# A nanobody against a bacterial HIT domain, side chain by side chain

Our target was a bacterial protein containing a HIT, or histidine triad, domain.

Here is its sequence: MKDNNCIFCKIANGEIPSSTLYEDDDFRVILDISPASKGHALILPKEHYNNIGVVPNTLSCRIPELAAKIGIASQKALGASGYNILVNTGESAGQTVFHCHIHIIPRYDNEKGILTWSLSEKAKENLENTLNSMKEALVNE

The site of interest combined hydrophobic side chains from a helix, strands and loops with several polar groups. Facing it was a nanobody of 115 residues.

We began with this sequence: QLQLVESGGGLVQAGGSMRLSCAASRNTGYFEMGWHRQAPGKQRELVAKIVMLLIEYADSVKGRFTISRDNTKNTVYLQMNSLKVEDTAVYYCAAYDYSRNREYWGQGTQVTVSS

Co-folded model of the target and the binder:
Amino acid sequence: MKDNNCIFCKIANGEIPSSTLYEDDDFRVILDISPASKGHALILPKEHYNNIGVVPNTLSCRIPELAAKIGIASQKALGASGYNILVNTGESAGQTVFHCHIHIIPRYDNEKGILTWSLSEKAKENLENTLNSMKEALVNE
Amino acid sequence: QLQLVESGGGLVQAGGSMRLSCAASRNTGYFEMGWHRQAPGKQRELVAKIVMLLIEYADSVKGRFTISRDNTKNTVYLQMNSLKVEDTAVYYCAAYDYSRNREYWGQGTQVTVSS
Repeated sequence: MKDNNCIFCKIANGEIPSSTLYEDDDFRVILDISPASKGHALILPKEHYNNIGVVPNTLSCRIPELAAKIGIASQKALGASGYNILVNTGESAGQTVFHCHIHIIPRYDNEKGILTWSLSEKAKENLENTLNSMKEALVNE
Repeated sequence: QLQLVESGGGLVQAGGSMRLSCAASRNTGYFEMGWHRQAPGKQRELVAKIVMLLIEYADSVKGRFTISRDNTKNTVYLQMNSLKVEDTAVYYCAAYDYSRNREYWGQGTQVTVSS
């Protein structure tokens, strides 16, 4: 389903011009206009889904293969030594456009500012309770 | 919250040039960014807008004004050439967040074109 008020719907469907790397009936892959690294790309489903969690399995199963193709292309064409595949889901995870999009961020050996996380001792304190709560949610879905 | 701050306005003689800047407090790469103006006694009107690679201008400024964008500085510019007395107005930077259906406006900067 397309959303006429969504900027990524407009880009994915060609209403707004983009730097397109790849396109098929279901996806458009573009270069990000605010890249974190050289070759930073976005995979955009052409149908409007707010996030990855609501994308139908018939589409979402294709995303990892497509992401890997783009990442490999960055290694061949740009000399990247690796790449991150990142999906931000929800505002707290950094999602700013509520149309599902998958980042492919090429990485280079001399780079600083690598994606990392800090350990949380507080998150570890209740690990068994966390495990049980999450297992119950998975069963009761 | 997004904050927009205009600068670069002032007094200029007809035929002259001026560049306005709009600094955003955070990344607006996928927002529709634009300049509007309001002349004394008139309604606010669109001057120029930019979204991704798409740029549109009001007919009255085509060929004289150029909107551009530097996402590394979170800044949008309006280069105004061949200025006319009719261009005298308060110029406002505006941003539209399509995802949240929200508009953001700067405080405005006065541009005065003298004959």

Numbering runs sequentially along each chain and follows no antibody scheme. Every structure and every effect on binding that I describe came from a prediction model, and none was measured in a laboratory.

At the start, the binder's CDR1 loop placed Tyr30 against target Phe8, Ile33 and Val97, with a hydrogen bond to Asp32. CDR2 lay against several target isoleucines, Pro17 and Ser18, while CDR3 reached Ile7 and Glu91. Each variant was a single mutation of the best design so far, which I'll call the incumbent.

## Along CDR3 and CDR2

Let's begin in CDR3, with Arg100 to Gly. This variant was predicted to bind about as tightly as the incumbent, which stayed in place. The arginine had formed a salt bridge with target Glu91, and glycine made no lasting contact. Perhaps that bridge was worth little, as often happens when water competes for the charges.

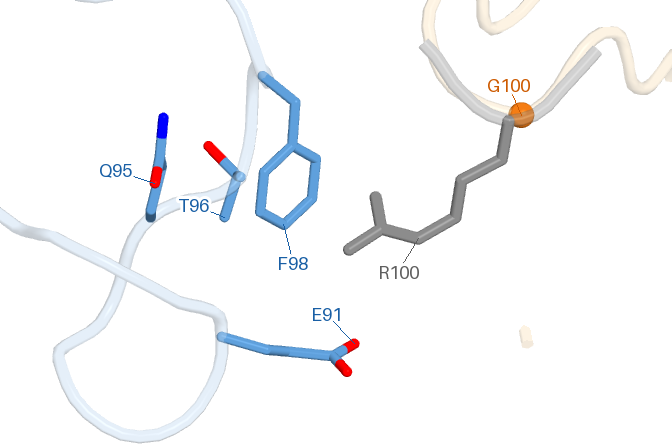
Binder Arg100 (old side chain, gray) to Gly (new residue, orange), with target Glu91, Gln95, Thr96 and Phe98 in blue. Here and below, any dashes link polar atoms that lie close in one sampled model; a bond that most other predictions lack is treated as absent in the text.

In CDR2, take Met52 to Ala. Think of it as a predicted upgrade to binding, and our new incumbent. Methionine had rested against target Ile11, Ile16 and Ile33, whereas alanine only grazed those residues and Pro17. Meanwhile, binder Tyr30 gained a hydrogen bond to the backbone of target Ile33. My reading is that removing bulk let the neighboring loop settle more favorably.

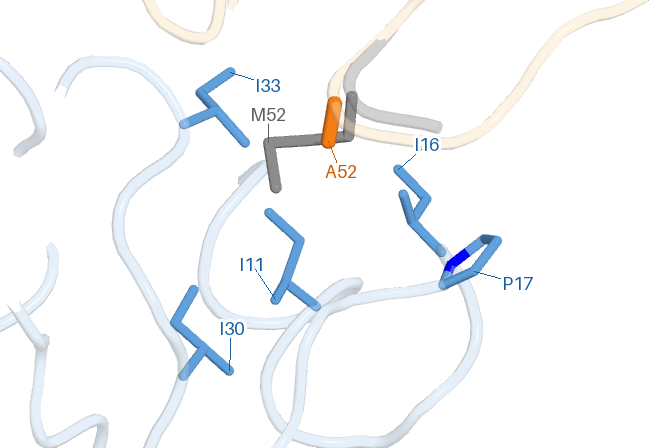
Binder Met52 to Ala, among target Ile11, Ile16, Pro17, Ile30 and Ile33.

At the base of CDR3 came Ala95 to Phe. This variant was expected to show far weaker binding than the incumbent. Alanine had no persistent target contact, yet with phenylalanine the binder could not be placed reliably. The contacts don't explain this, though a large ring might have disturbed the nanobody's own packing.

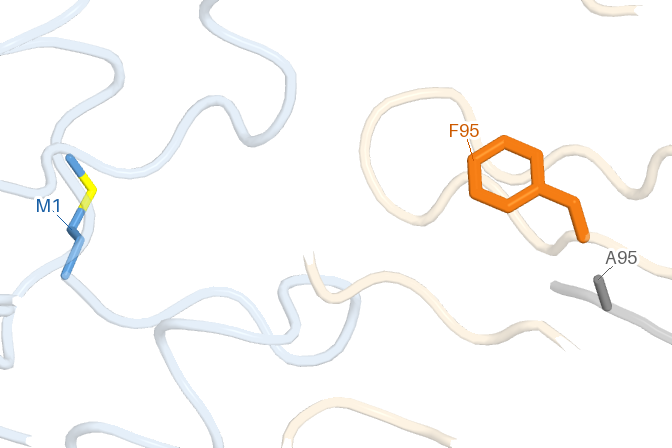
Binder Ala95 to Phe, shown with target Met1.

Further along CDR3, Ser99 to Arg was a probable impairment, and a large one. Serine had hydrogen-bonded to the backbone of target Thr96 and nestled against Phe98. Arginine left no dependable bound arrangement, suggesting that a long, charged side chain fitted poorly so near the target's main chain.

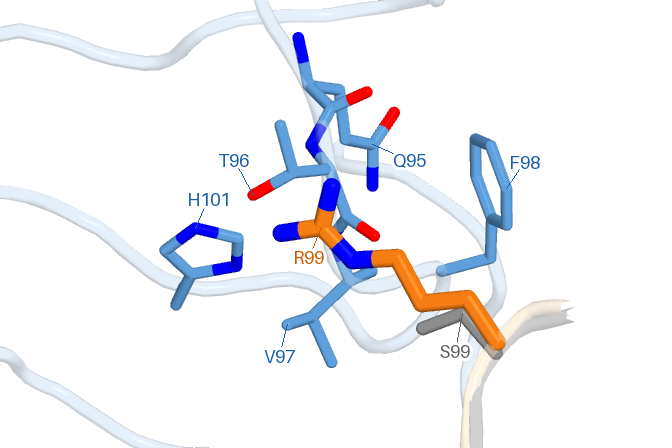
Binder Ser99 to Arg, laid onto the incumbent's pose beside target Thr96, Val97 and Phe98.

Next door, Arg100 to Tyr was predicted to be beneficial for binding, and it was carried forward. In the incumbent, arginine had both paired with target Glu91 and leaned on Phe98. Tyrosine kept both partners, with a hydrogen bond replacing the salt bridge. An aromatic ring plausibly made a better companion for that phenylalanine, while its hydroxyl still served the acid.

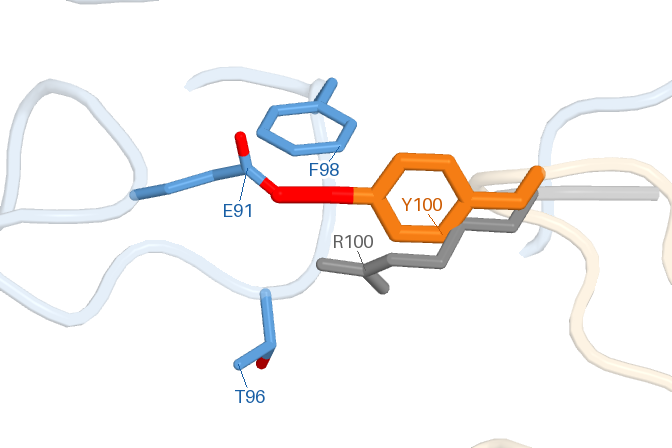
Binder Arg100 to Tyr, with target Glu91, Thr96 and Phe98.

At the same position came Tyr100 to Ile. The variant was modelled as binding far less tightly than the incumbent. Tyrosine's contacts with target Glu91 and Phe98 gave way to an uncertain placement of the binder. Isoleucine has neither ring nor hydroxyl, but glycine had been tolerated in the starting design, so its branched shape may also have been at fault.

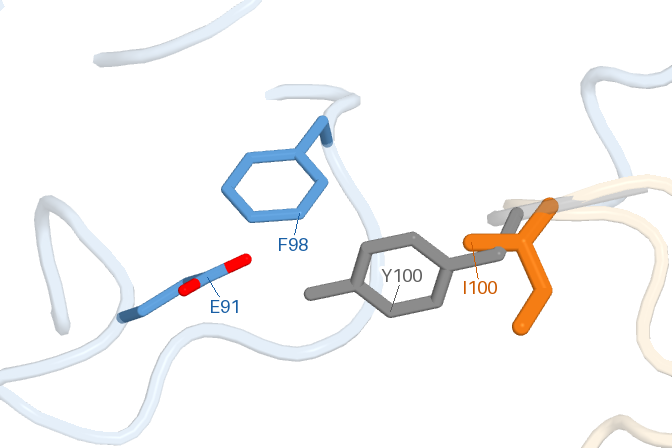
Binder Tyr100 to Ile, beside target Glu91 and Phe98.

Back in CDR2, consider Leu53 to Gln. Think of this as a neutral mutation for predicted binding, so leucine stayed. Both side chains lay against target Pro17 and Ser18, and glutamine added a hydrogen bond to Ser19. That bond may only have repaid the cost of drawing an amide away from water.

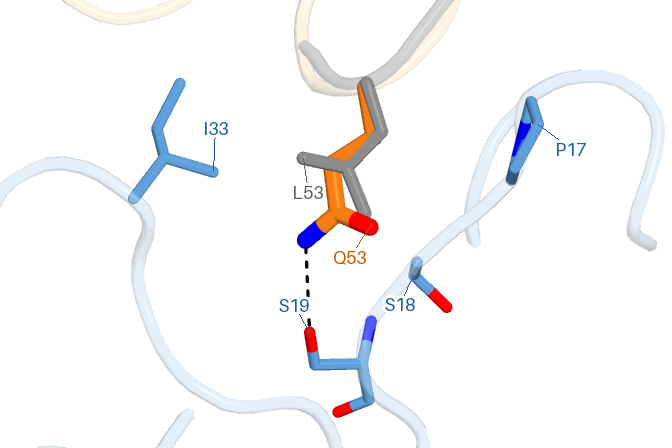
Binder Leu53 to Gln, with target Pro17, Ser18, Ser19 and Ile33.

The Leu53 to Arg variant was expected to show weaker binding than the incumbent. Arginine retained leucine's contacts with target Pro17 and Ser18, and added hydrogen bonds to Ser19 and the Ser18 backbone. Notice that extra bonds did not guarantee a better design. Confining a long, charged side chain may have cost more than they returned.

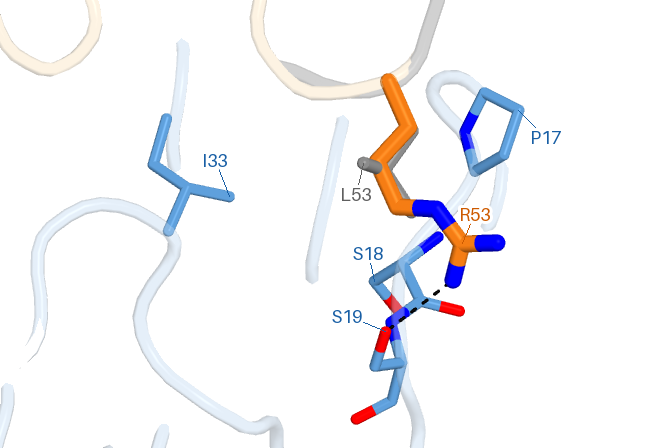
Binder Leu53 to Arg, with target Pro17, Ser18, Ser19 and Ile33.

In CDR3, Ser99 to Tyr came out as a probable severe impairment. Where serine had engaged the target's Thr96 backbone and Phe98, tyrosine yielded no trustworthy complex. Both residues carry a hydroxyl, but tyrosine holds it much farther out, presumably too far to do the same job.

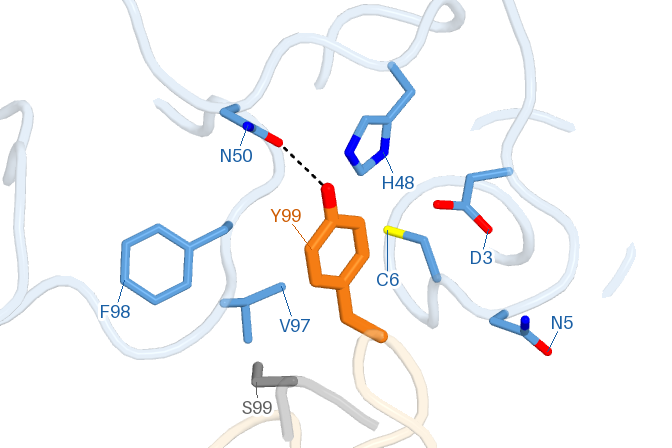
Binder Ser99 to Tyr, with target residues including Asn5, His48, Val97 and Phe98.

## Around the target's helix at Ile7 and the nearby loops

Now to CDR1, and Tyr30 to Met. Relative to the incumbent, this was predicted to be highly detrimental. Tyrosine had sat among target Ile7, Phe8, Ile11, Ile33 and Leu42, hydrogen-bonding to Asp32 and the Ile33 backbone. With methionine, no clear docking emerged. A flexible hydrophobic chain apparently could not replace a rigid ring with a polar tip.

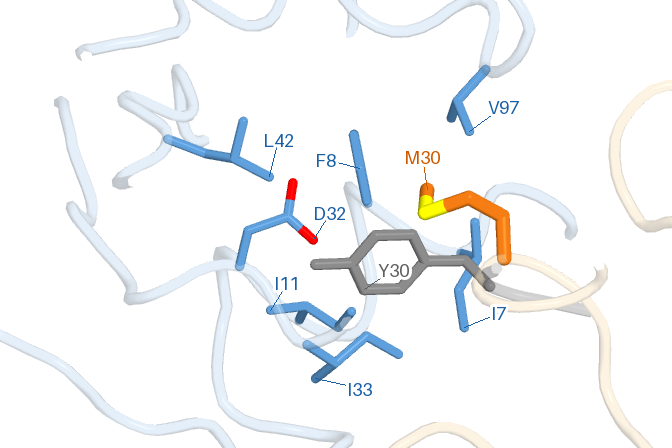
Binder Tyr30 to Met, laid onto the incumbent's pose among target Ile7, Phe8, Ile11, Asp32 and Ile33.

The CDR3 variant Tyr98 to Glu was computed to bind far less tightly than the incumbent. The ring had covered target Asn5 and Ile7, and with glutamate the binder's position became uncertain. A carboxylate was probably a poor partner for the greasy side chain of that isoleucine.

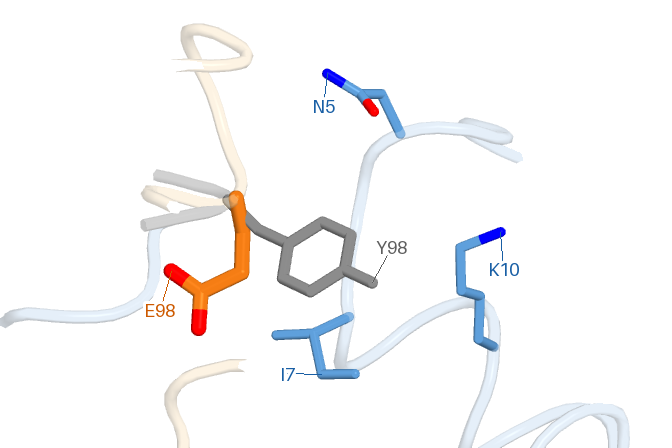
Binder Tyr98 to Glu, laid onto the incumbent's pose near target Asn5, Ile7 and Lys10.

One residue along, take Ser99 to Met. Think of it as a large downgrade to predicted binding. Methionine touched target Glu91, Thr96 and Phe98, but serine's hydrogen bond to the Thr96 backbone disappeared, and binder Tyr100 lost its contact with target Phe98. The larger side chain seems to have made its contacts at its neighbor's expense.

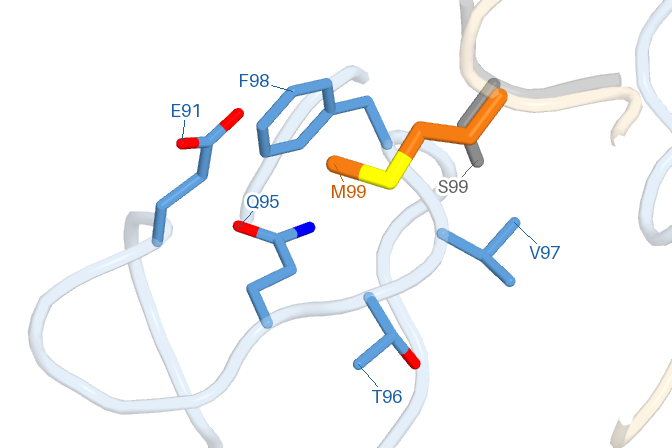
Binder Ser99 to Met, with target Glu91, Gln95, Thr96, Val97 and Phe98.

In CDR1, the Asn27 to Leu variant was expected to show much weaker binding than the incumbent. Asparagine had only brushed target Ser34, yet leucine left the complex poorly defined. So light a contact doesn't account for the loss, and an effect on loop shape is only a guess.

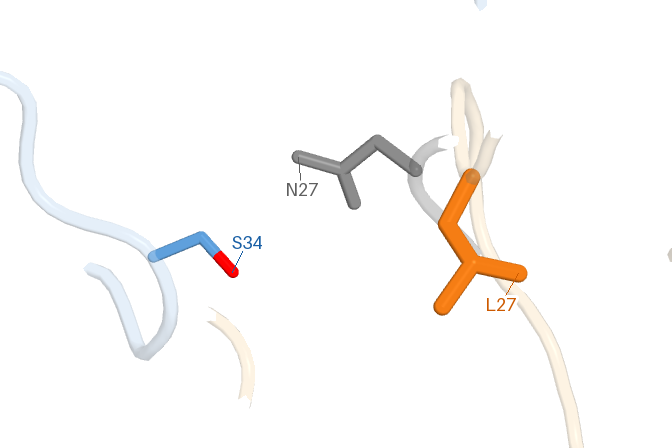
Binder Asn27 to Leu, laid onto the incumbent's pose next to target Ser34.

## Around target Ile33

In CDR2, Leu53 to Phe was a probable impairment, by a wide margin. Phenylalanine kept leucine's contacts with target Pro17 and Ser18 and also reached Ile33, so the contacts alone offer no explanation. Taken with glutamine and arginine, it suggests that this position suited something near leucine's size.

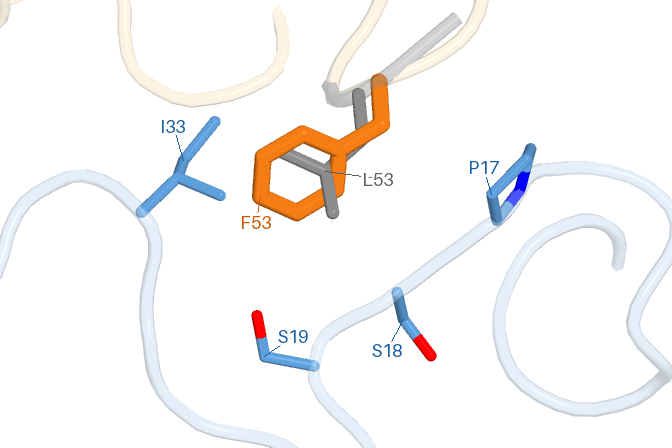
Binder Leu53 to Phe, with target Pro17, Ser18, Ser19 and Ile33.

In CDR1, Tyr30 to Phe was predicted to be strongly detrimental to binding. This mutation removed just the hydroxyl from a residue that had hydrogen-bonded to target Asp32 and the Ile33 backbone, and no convincing complex remained. The ring alone was apparently insufficient, even in such hydrophobic surroundings.

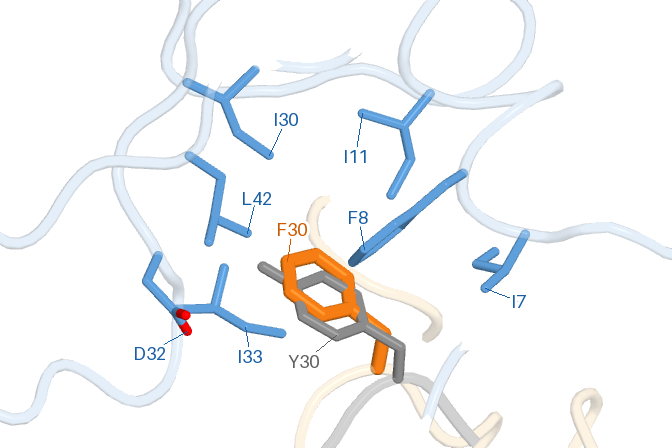
Binder Tyr30 to Phe, among target Ile7, Phe8, Ile11, Asp32, Ile33 and Leu42.

The Tyr30 to Arg variant was modelled as binding far less tightly than the incumbent. In principle arginine could pair with target Asp32, tyrosine's hydrogen-bond partner, but the binder found no reliable seat. I suspect its charge was hard to accommodate where the ring had met target Phe8 and the isoleucines.

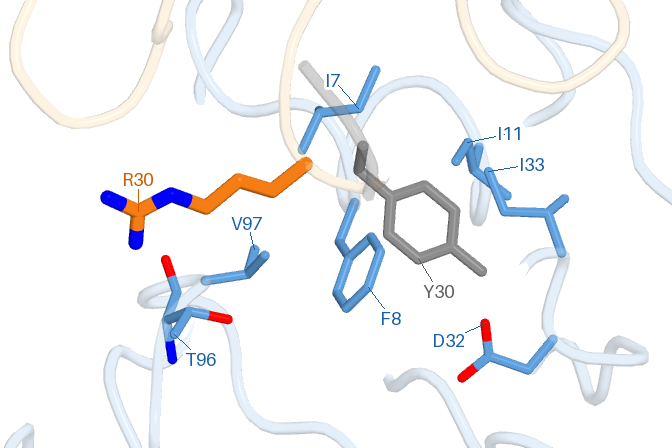
Binder Tyr30 to Arg, laid onto the incumbent's pose near target Phe8, Asp32, Ile33 and Val97.

With the opposite charge, we have Tyr30 to Asp. Think of this as a steep predicted downgrade. Tyrosine's packing and hydrogen bonds gave way to an ill-defined complex. Aspartate was probably too short to fill the pocket, and it would have brought a negative charge toward the target's own Asp32.

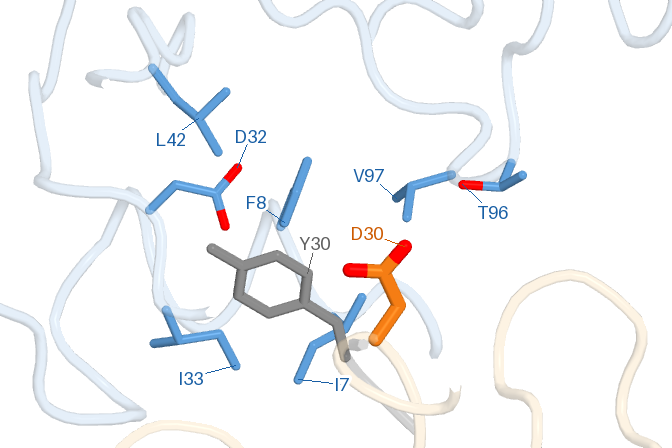
Binder Tyr30 to Asp, laid onto the incumbent's pose near target Phe8, Asp32, Ile33 and Leu42.

Beside that position came Gly29 to Ala. This variant was expected to show stronger binding than the incumbent, and it took over. Glycine had only skimmed target Ile33 and Ser34, whereas alanine pressed against Ile33. Binder Leu53 also gained contact with that isoleucine, and target Ser34 traded a hydrogen bond with binder Asn71 for one with binder Asn27. The methyl group may have filled a small gap and steadied the loop.

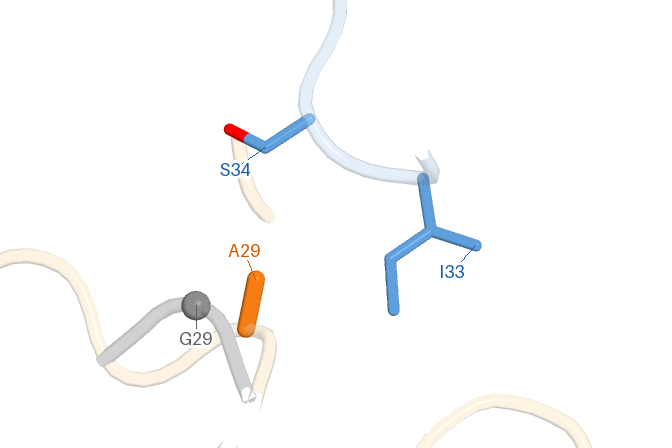
Binder Gly29 to Ala, beside target Ile33 and Ser34.

## The whole interface

The best design overall carried Gly29 to Ala, Met52 to Ala and Arg100 to Tyr. It was predicted to bind far better than the start, with a well-defined modelled interface.

Here is its sequence: QLQLVESGGGLVQAGGSMRLSCAASRNTAYFEMGWHRQAPGKQRELVAKIVALLIEYADSVKGRFTISRDNTKNTVYLQMNSLKVEDTAVYYCAAYDYSYNREYWGQGTQVTVSS

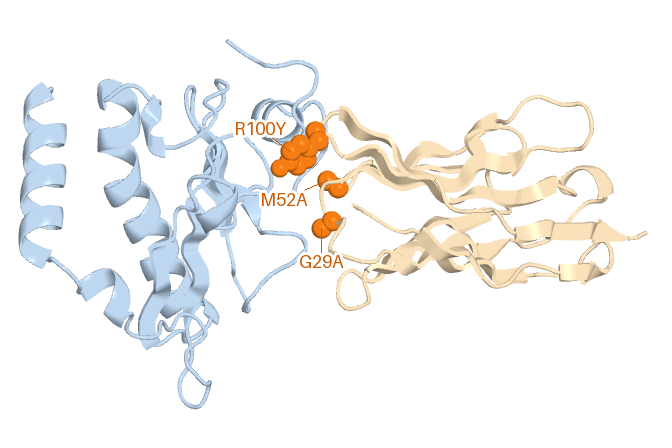
The final complex, with the target pale blue, the binder pale orange and the side chains that differ from the start as orange spheres.

So what does this target want from a binder? The predictions favored a tyrosine at binder position 30, with its ring among target Ile7, Phe8, Ile11 and Ile33 and hydrogen bonds to Asp32 and the Ile33 backbone. Every replacement tried there fared far worse. Around it, they favored alanine at binder positions 29 and 52, asparagine at 27, and a medium-sized leucine or glutamine at 53, against target Pro17 and Ser18.

In CDR3, they favored binder Tyr98 over target Asn5 and Ile7, the small binder Ser99 bonded to the target's Thr96 backbone, and binder Tyr100 joining target Glu91 and Phe98.

On the binder, the predictions argued against bulk at 53, 95 and 99, charge at 30, glutamate at 98, leucine at 27 and isoleucine at 100. They also cautioned against adding contacts for their own sake, because a side chain that touched more of the target could still leave the whole interface worse off.